User: A tryptophan stands out in the site on this target, a DUF4031 domain-containing protein. How does the starting minibinder meet it?

Target sequence: MILVDEPLWPGRGVLWSHLVSDVSFEELHVFAEMLGSPRRAFDRDHYDIPEYRFSSALWLGATLLPSRDLAARLRTAGLRRPKHLAPKRVPPARR

Starting binder: QREREIIKEIMKNDKKLKKKLPRELERAEAAASSSSSSSAAARAELASVERNYEIFKAFSSKFLRKLQ

Predicted structure:
Amino acid sequence: MILVDEPLWPGRGVLWSHLVSDVSFEELHVFAEMLGSPRRAFDRDHYDIPEYRFSSALWLGATLLPSRDLAARLRTAGLRRPKHLAPKRVPPARR
Amino acid sequence: QREREIIKEIMKNDKKLKKKLPRELERAEAAASSSSSSSAAARAELASVERNYEIFKAFSSKFLRKLQ
């Protein structure tokens, strides 16, 4: 299942959502390619989606959940990749 | 109006992947069946491309049904 949260994280003049899969990273990458999100928006276990793509993600079939539920779904699926070697803050840490 | 722009962009990406992924599959099948390239790496690549293609077909089918 592709999951997305509300665009609440500020960065580069817009708000951002997280896009994840609770099945596999392969599923996530294919969905992101259909959505038009570039691979550079992928960070360990999620894509960062700007607010102007949020409606597209829902239309294409992503399920809206709170951010903590995205993290819980990733942990349950064994797909959570915490940021312990990266110097950047998670939200809105994308540069 | 905004929905139409979303549909146009996704249609463009769907069309692009419909061309790209079958080509990648053909290349991976050829590499995996070559006697000089029957390594575990070639078989793993074939399996990966097969999974991606099946995932794409499922998403593409759902997307196209929403247009009806």

Model: Every structure and binding outcome here is a computational prediction, and none comes from an assay. The target's Trp59 touches Glu3 and Ile7 on the binder's first helix, and Lys66 and Leu67 on its second. The helices also cover the target's nonpolar Val30, Phe31, Met34 and Leu60, and form salt bridges with its Glu26, Glu33 and Arg53.

User: Each trial alters the best design so far. What happens with glutamate in place of the binder's Phe59, on the second helix?

Model: Computed binding goes down sharply. Phe59 lies against the target's Ile2, Glu27, Val30, Phe31 and Met34, while the variant has no reliable placement. A carboxylate probably suits neither that oily patch nor the acidic Glu27.

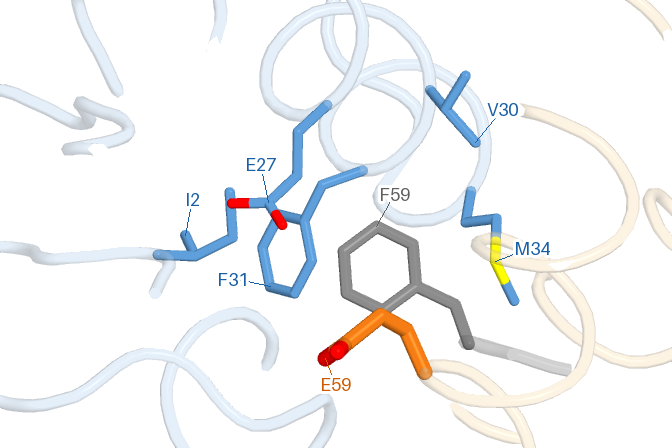
Glutamate (orange) in place of Phe59 (gray), overlaid on the earlier pose, with target Ile2, Glu27, Val30, Phe31 and Met34 in blue. Dashes in these pictures mark polar contacts in a single prediction; a bond that most other predictions lack is treated as absent in the text.

User: And arginine in place of Lys62, on the same helix?

Model: Computed binding is essentially unchanged, so lysine stays. It has no lasting target contact, and arginine, with the same charge, only grazes the target's Gly61.

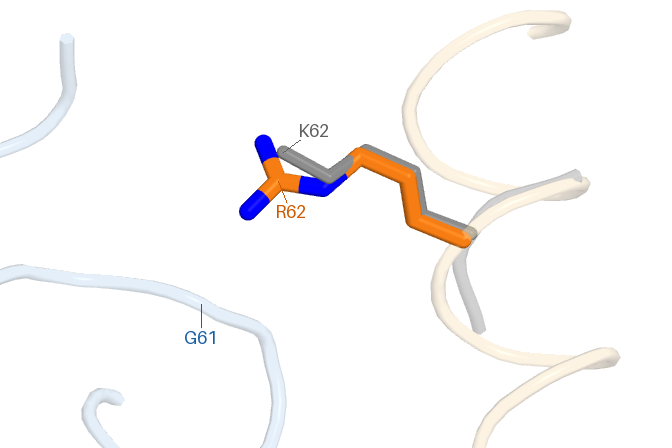
Arginine in place of Lys62, with target Gly61.

User: What about leucine in place of Ile10, aspartate in place of Phe59 and asparagine in place of Lys66?

Model: Computed binding goes down steeply, and no dependable complex emerges. Originally, Ile10 on the first helix meets the target's Leu60, and Lys66 hydrogen-bonds to the backbone of its Trp59. Another acid at binder position 59 is a likely cause, though the replacements cannot be separated.

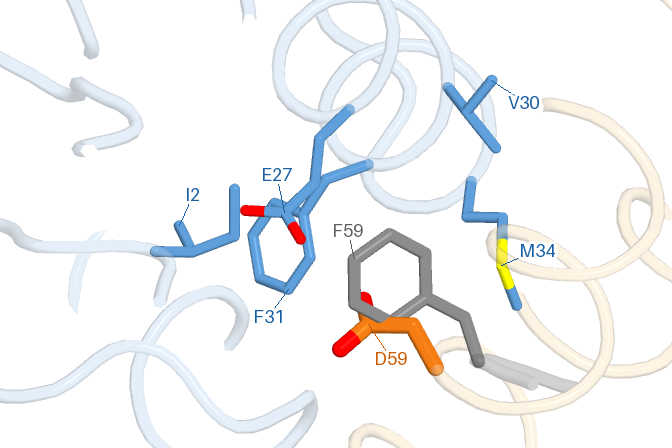
Aspartate in place of Phe59, overlaid on the earlier pose, with target Val30, Phe31 and Met34.

User: Threonine in place of Glu3, leucine in place of Phe59 and glutamate in place of Phe63?

Model: Computed binding goes far down, leaving the binder's position uncertain. Glu3 normally hydrogen-bonds to the target's Trp59, and Phe63 covers its Leu60. Trading one ring for a smaller side chain and another for a charge may undermine the nonpolar interface.

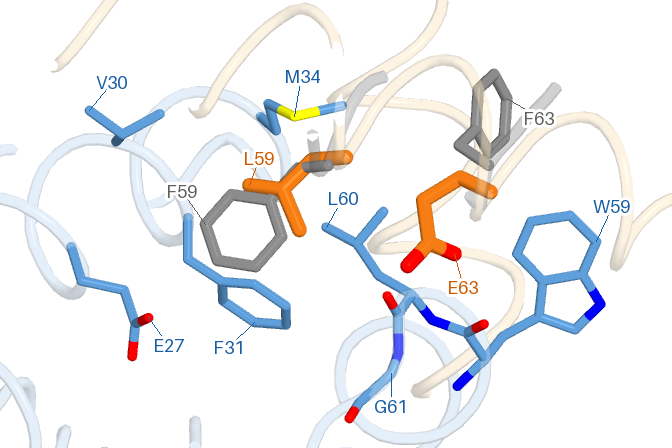
Leucine in place of Phe59 and glutamate in place of Phe63, overlaid on the earlier pose, with target Phe31, Met34 and Leu60.

User: How does methionine in place of Arg51, on the second helix, fare?

Model: Computed binding goes down heavily. Arg51 rests against the target's Glu26 and forms a salt bridge with it, whereas the variant finds no convincing fit. Methionine is long but neutral, which suggests that length cannot substitute for charge.

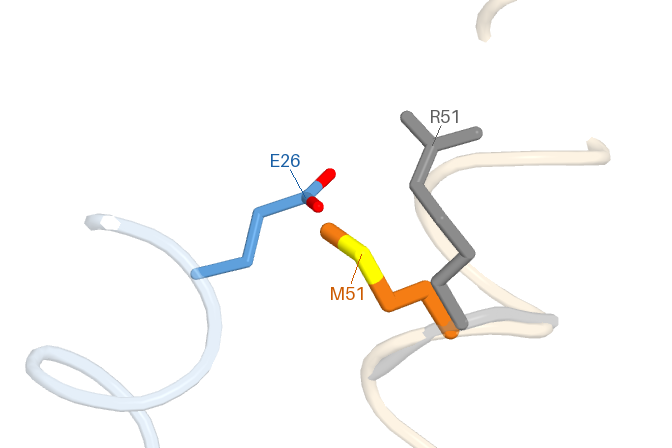
Methionine in place of Arg51, overlaid on the earlier pose, with target Glu26.

User: And alanine in place of Ile55, a turn further along?

Model: It sends computed binding far down, with no trustworthy placement. Ile55 spans the target's Glu26, Glu27 and Val30, and a methyl group is probably too small to fill that space.

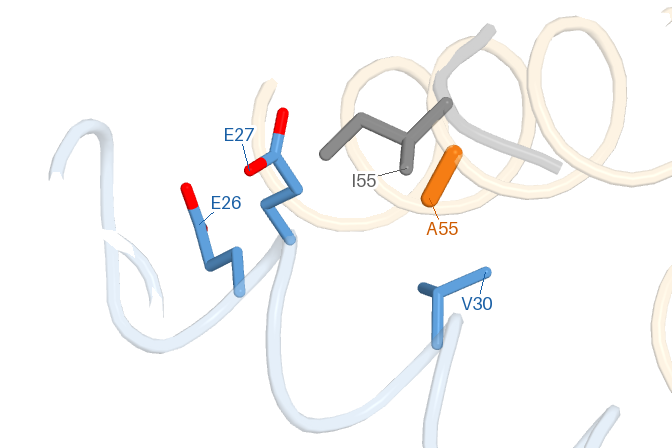
Alanine in place of Ile55, overlaid on the earlier pose, with target Glu26, Glu27 and Val30.

User: What of valine in place of Ile6, lysine in place of Ile7 and aspartate in place of Asn52?

Model: Computed binding goes down sharply, and the new contacts cannot be established. Beforehand, Ile6 meets the target's Ser55 and Ser56, Ile7 its Trp59, and Asn52 its Val30. New charges beside nonpolar surfaces could be responsible, but no replacement is isolated.

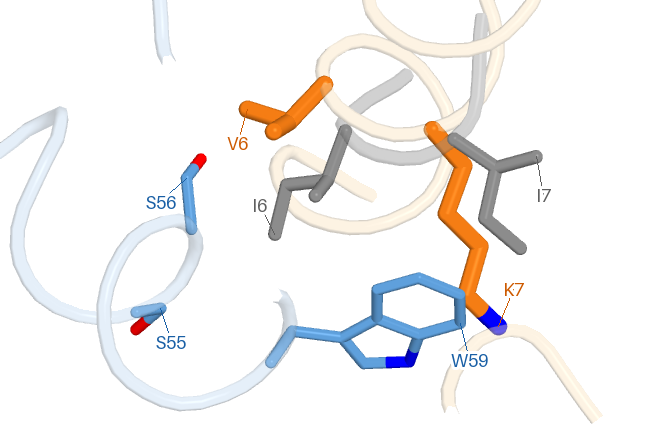
Valine in place of Ile6 and lysine in place of Ile7, overlaid on the earlier pose, with target Ser55, Ser56 and Trp59.

User: Tyrosine in place of Asn13, on the first helix?

Model: Computed binding goes down a long way. Asn13 touches the target's Met34 and hydrogen-bonds to its backbone. Tyrosine reaches the target's Val30, Glu33 and Met34 but lacks that bond. Although binder Lys66 gains a backbone bond to target Leu58, binder Glu9 and Lys20 lose their salt bridges, and binder Leu17 leaves target Glu33. The bulky ring seems to displace its neighbors.

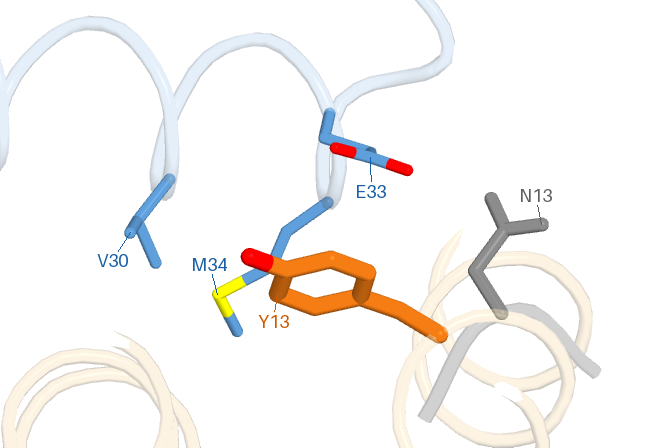
Tyrosine in place of Asn13, with the old binder overlaid on the new pose beside target Val30, Glu33 and Met34.

User: What about tyrosine in place of Ile10, asparagine in place of Lys20 and tryptophan in place of Phe63?

Model: Together they take computed binding far down, without a credible complex. Ile10 and Phe63 share the target's Leu60, so enlarging both may crowd it. Asparagine also cannot keep Lys20's salt bridge to the target's Glu33.

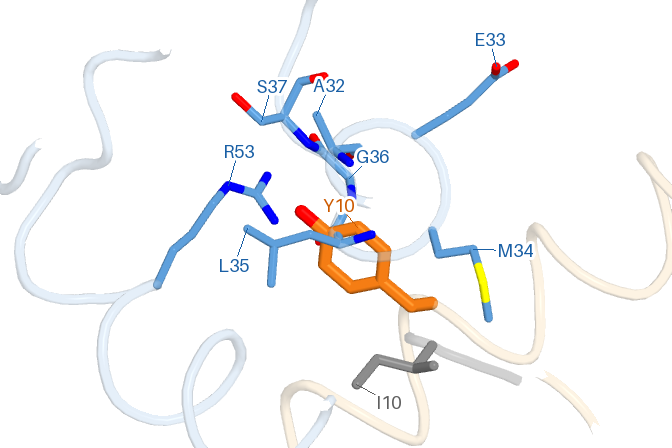
Tyrosine in place of Ile10, overlaid on the earlier pose, with target Met34, Leu35 and Arg53.

User: And methionine in place of Ile55?

Model: Computed binding goes down, though less than with alanine. Methionine keeps the target's Glu27 but loses its Glu26 and Val30, while binder Ser48 gains a hydrogen bond to that Glu26. Isoleucine's branched bulk appears to fit better than either alternative.

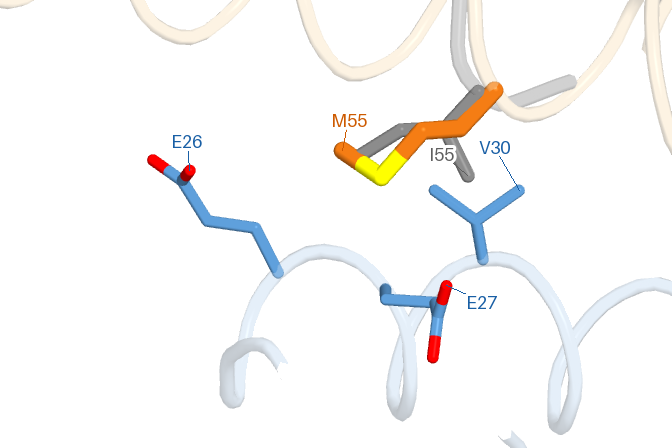
Methionine in place of Ile55, with target Glu26, Glu27 and Val30.

User: Phenylalanine in place of Leu67, near the second helix's end?

Model: Computed binding goes down steeply. Both side chains touch the target's Trp59. Elsewhere, binder Arg2 gains target Tyr52, binder Ile6 trades target Ser56 for Arg53, and binder Asn13 gains a backbone bond to target Glu33. These shifts do not explain so large a drop.

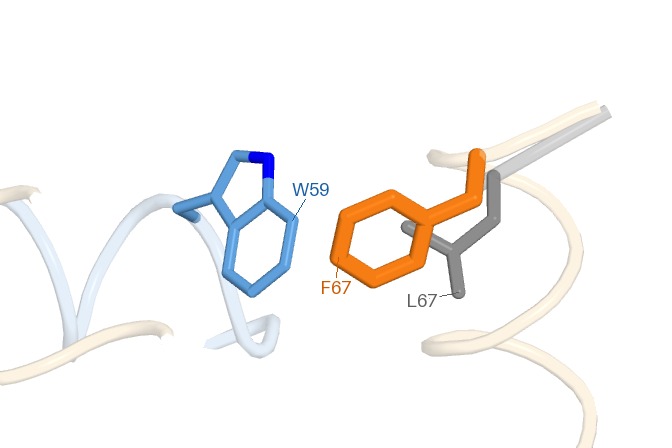
Phenylalanine in place of Leu67, with target Trp59.

User: How about lysine in place of Glu3, threonine in place of Ile6 and glutamate in place of Phe59?

Model: Computed binding again goes far down, with no reliable arrangement. Glutamate at binder position 59 does that alone, so any cost of disturbing Glu3's bond to target Trp59, or Ile6's contact with target Ser55 and Ser56, is hidden.

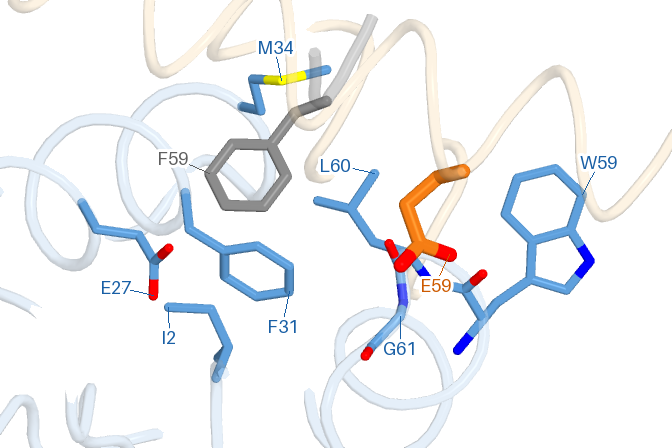
Glutamate in place of Phe59, overlaid on the earlier pose, with target Glu27, Phe31 and Met34.

User: Alanine in place of Asn52, on the second helix?

Model: Computed binding goes up, making this the best design so far. Asparagine presses against the target's Val30, whereas alanine only brushes it. Binder Ile10 gains target Trp59, and binder Phe59 loses target Ile2. Alanine favors helices and removes a polar group beside a nonpolar one, either of which may help.

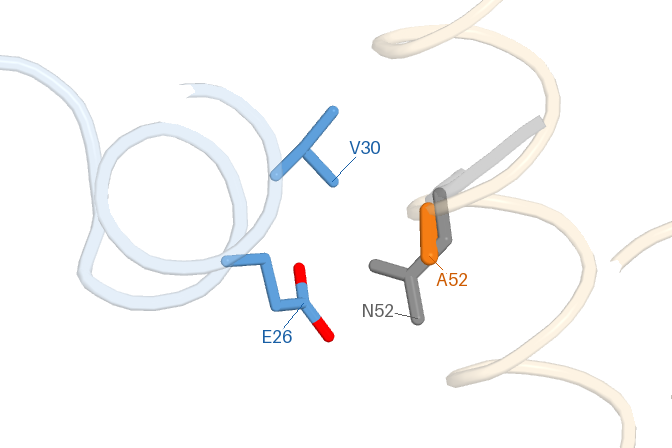
Alanine in place of Asn52, with target Glu26 and Val30.

User: With Ala52 carried forward, what does isoleucine in place of Glu9, on the first helix, do?

Model: Computed binding goes down sharply. Glu9's salt bridge to the target's Arg53 disappears, and the binder sits differently, with Ile9 against the target's Glu27. The charge pair may help set the binder's orientation.

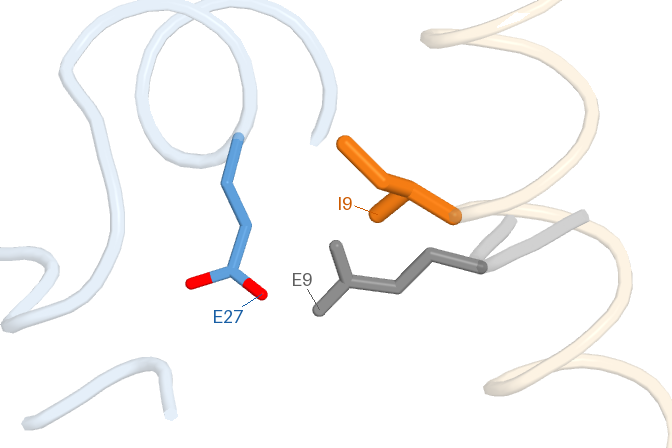
Isoleucine in place of Glu9, with the old binder overlaid on the new pose beside target Glu27.

User: And lysine in place of Glu9, leucine in place of Ser48 and leucine in place of Ala52?

Model: Computed binding goes down heavily, and no placement is dependable. Lysine may repel the target's Arg53. Ser48 and Ala52 only skim the target's Glu26 and Val30, respectively, and leucines might crowd there, but the causes remain entangled.

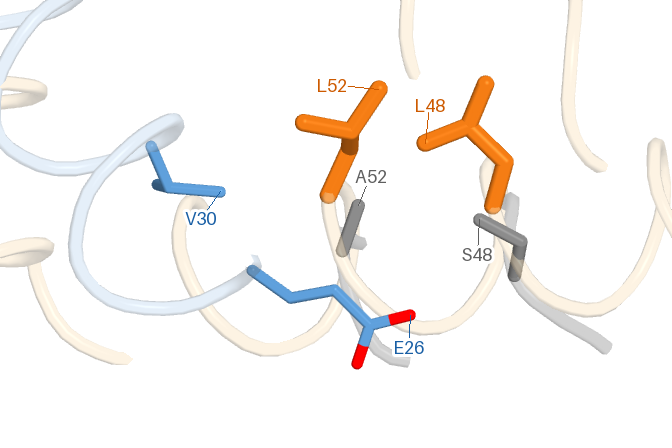
Leucines in place of Ser48 and Ala52, overlaid on the earlier pose, with target Glu26 and Val30.

User: Asparagine in place of Arg51?

Model: Computed binding goes down. Asparagine hardly reaches the target's Glu26, and the salt bridge is gone. Binder Glu3 also loses its bond to target Trp59, and binder Ile6 leaves target Ser55. As with methionine, the missing charge is a plausible cause.

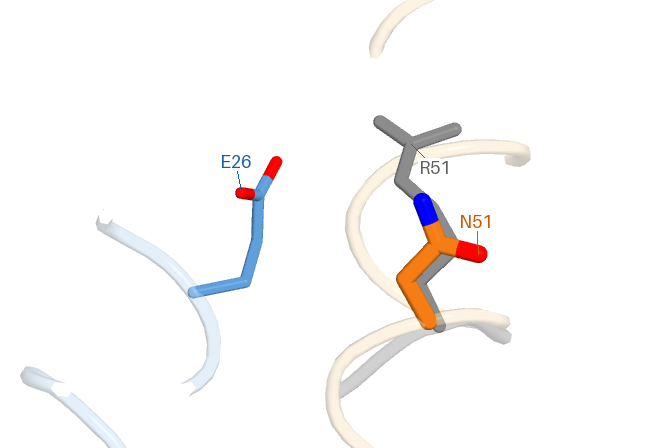
Asparagine in place of Arg51, with target Glu26.

User: What about serine in place of Gln1, glutamate in place of Arg2 and arginine in place of Lys62?

Model: Computed binding goes up, and all three are kept. None of the old residues holds a steady target contact. Ser1, in the opening loop, still has none, but Glu2 on the first helix hydrogen-bonds to the target's Ser55, and Arg62 grazes its Leu60. The new bond is a plausible contributor, especially as Arg62 alone makes little difference in the earlier trial, but Glu2 is never tried separately.

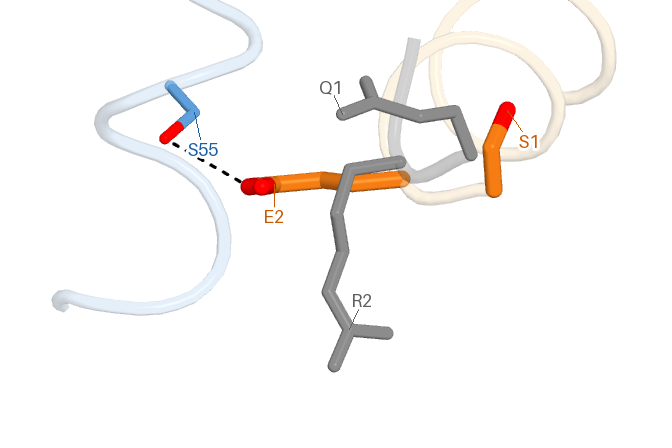
Glutamate in place of Arg2 and serine in place of Gln1, with target Ser55.

User: Which design is best overall?

Model: The one carrying Ser1, Glu2, Ala52 and Arg62, whose computed binding exceeds the start's and whose interface is confidently predicted.

Final binder: SEEREIIKEIMKNDKKLKKKLPRELERAEAAASSSSSSSAAARAELASVERAYEIFKAFSSRFLRKLQ

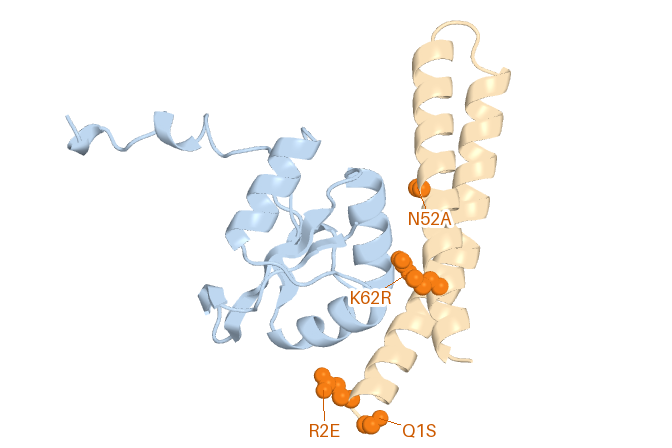
The final complex, with the target pale blue, the binder pale orange and side chains that differ from the start as orange spheres.

User: What does this target want from a binder?

Model: The predictions favor a closely fitted nonpolar center, with binder Phe59 over the target's Val30, Phe31 and Met34, branched Ile55 beside it, and a small alanine at position 52. They favor keeping binder Ile6, Ile7, Ile10, Phe63 and Leu67 around the target's Trp59 and Leu60, although only Leu67 is varied alone.

Around that center, they favor an acid at binder position 9 for target Arg53, arginine at 51 for target Glu26, and asparagine at 13 for the backbone of target Met34. Support is less direct for binder Glu2, Glu3 and Lys20, which pair with target Ser55, Trp59 and Glu33. They argue against an acid at binder position 59, a smaller or unbranched side chain at 55, neutral residues at 9 or 51, and aromatic rings at 13 or 67.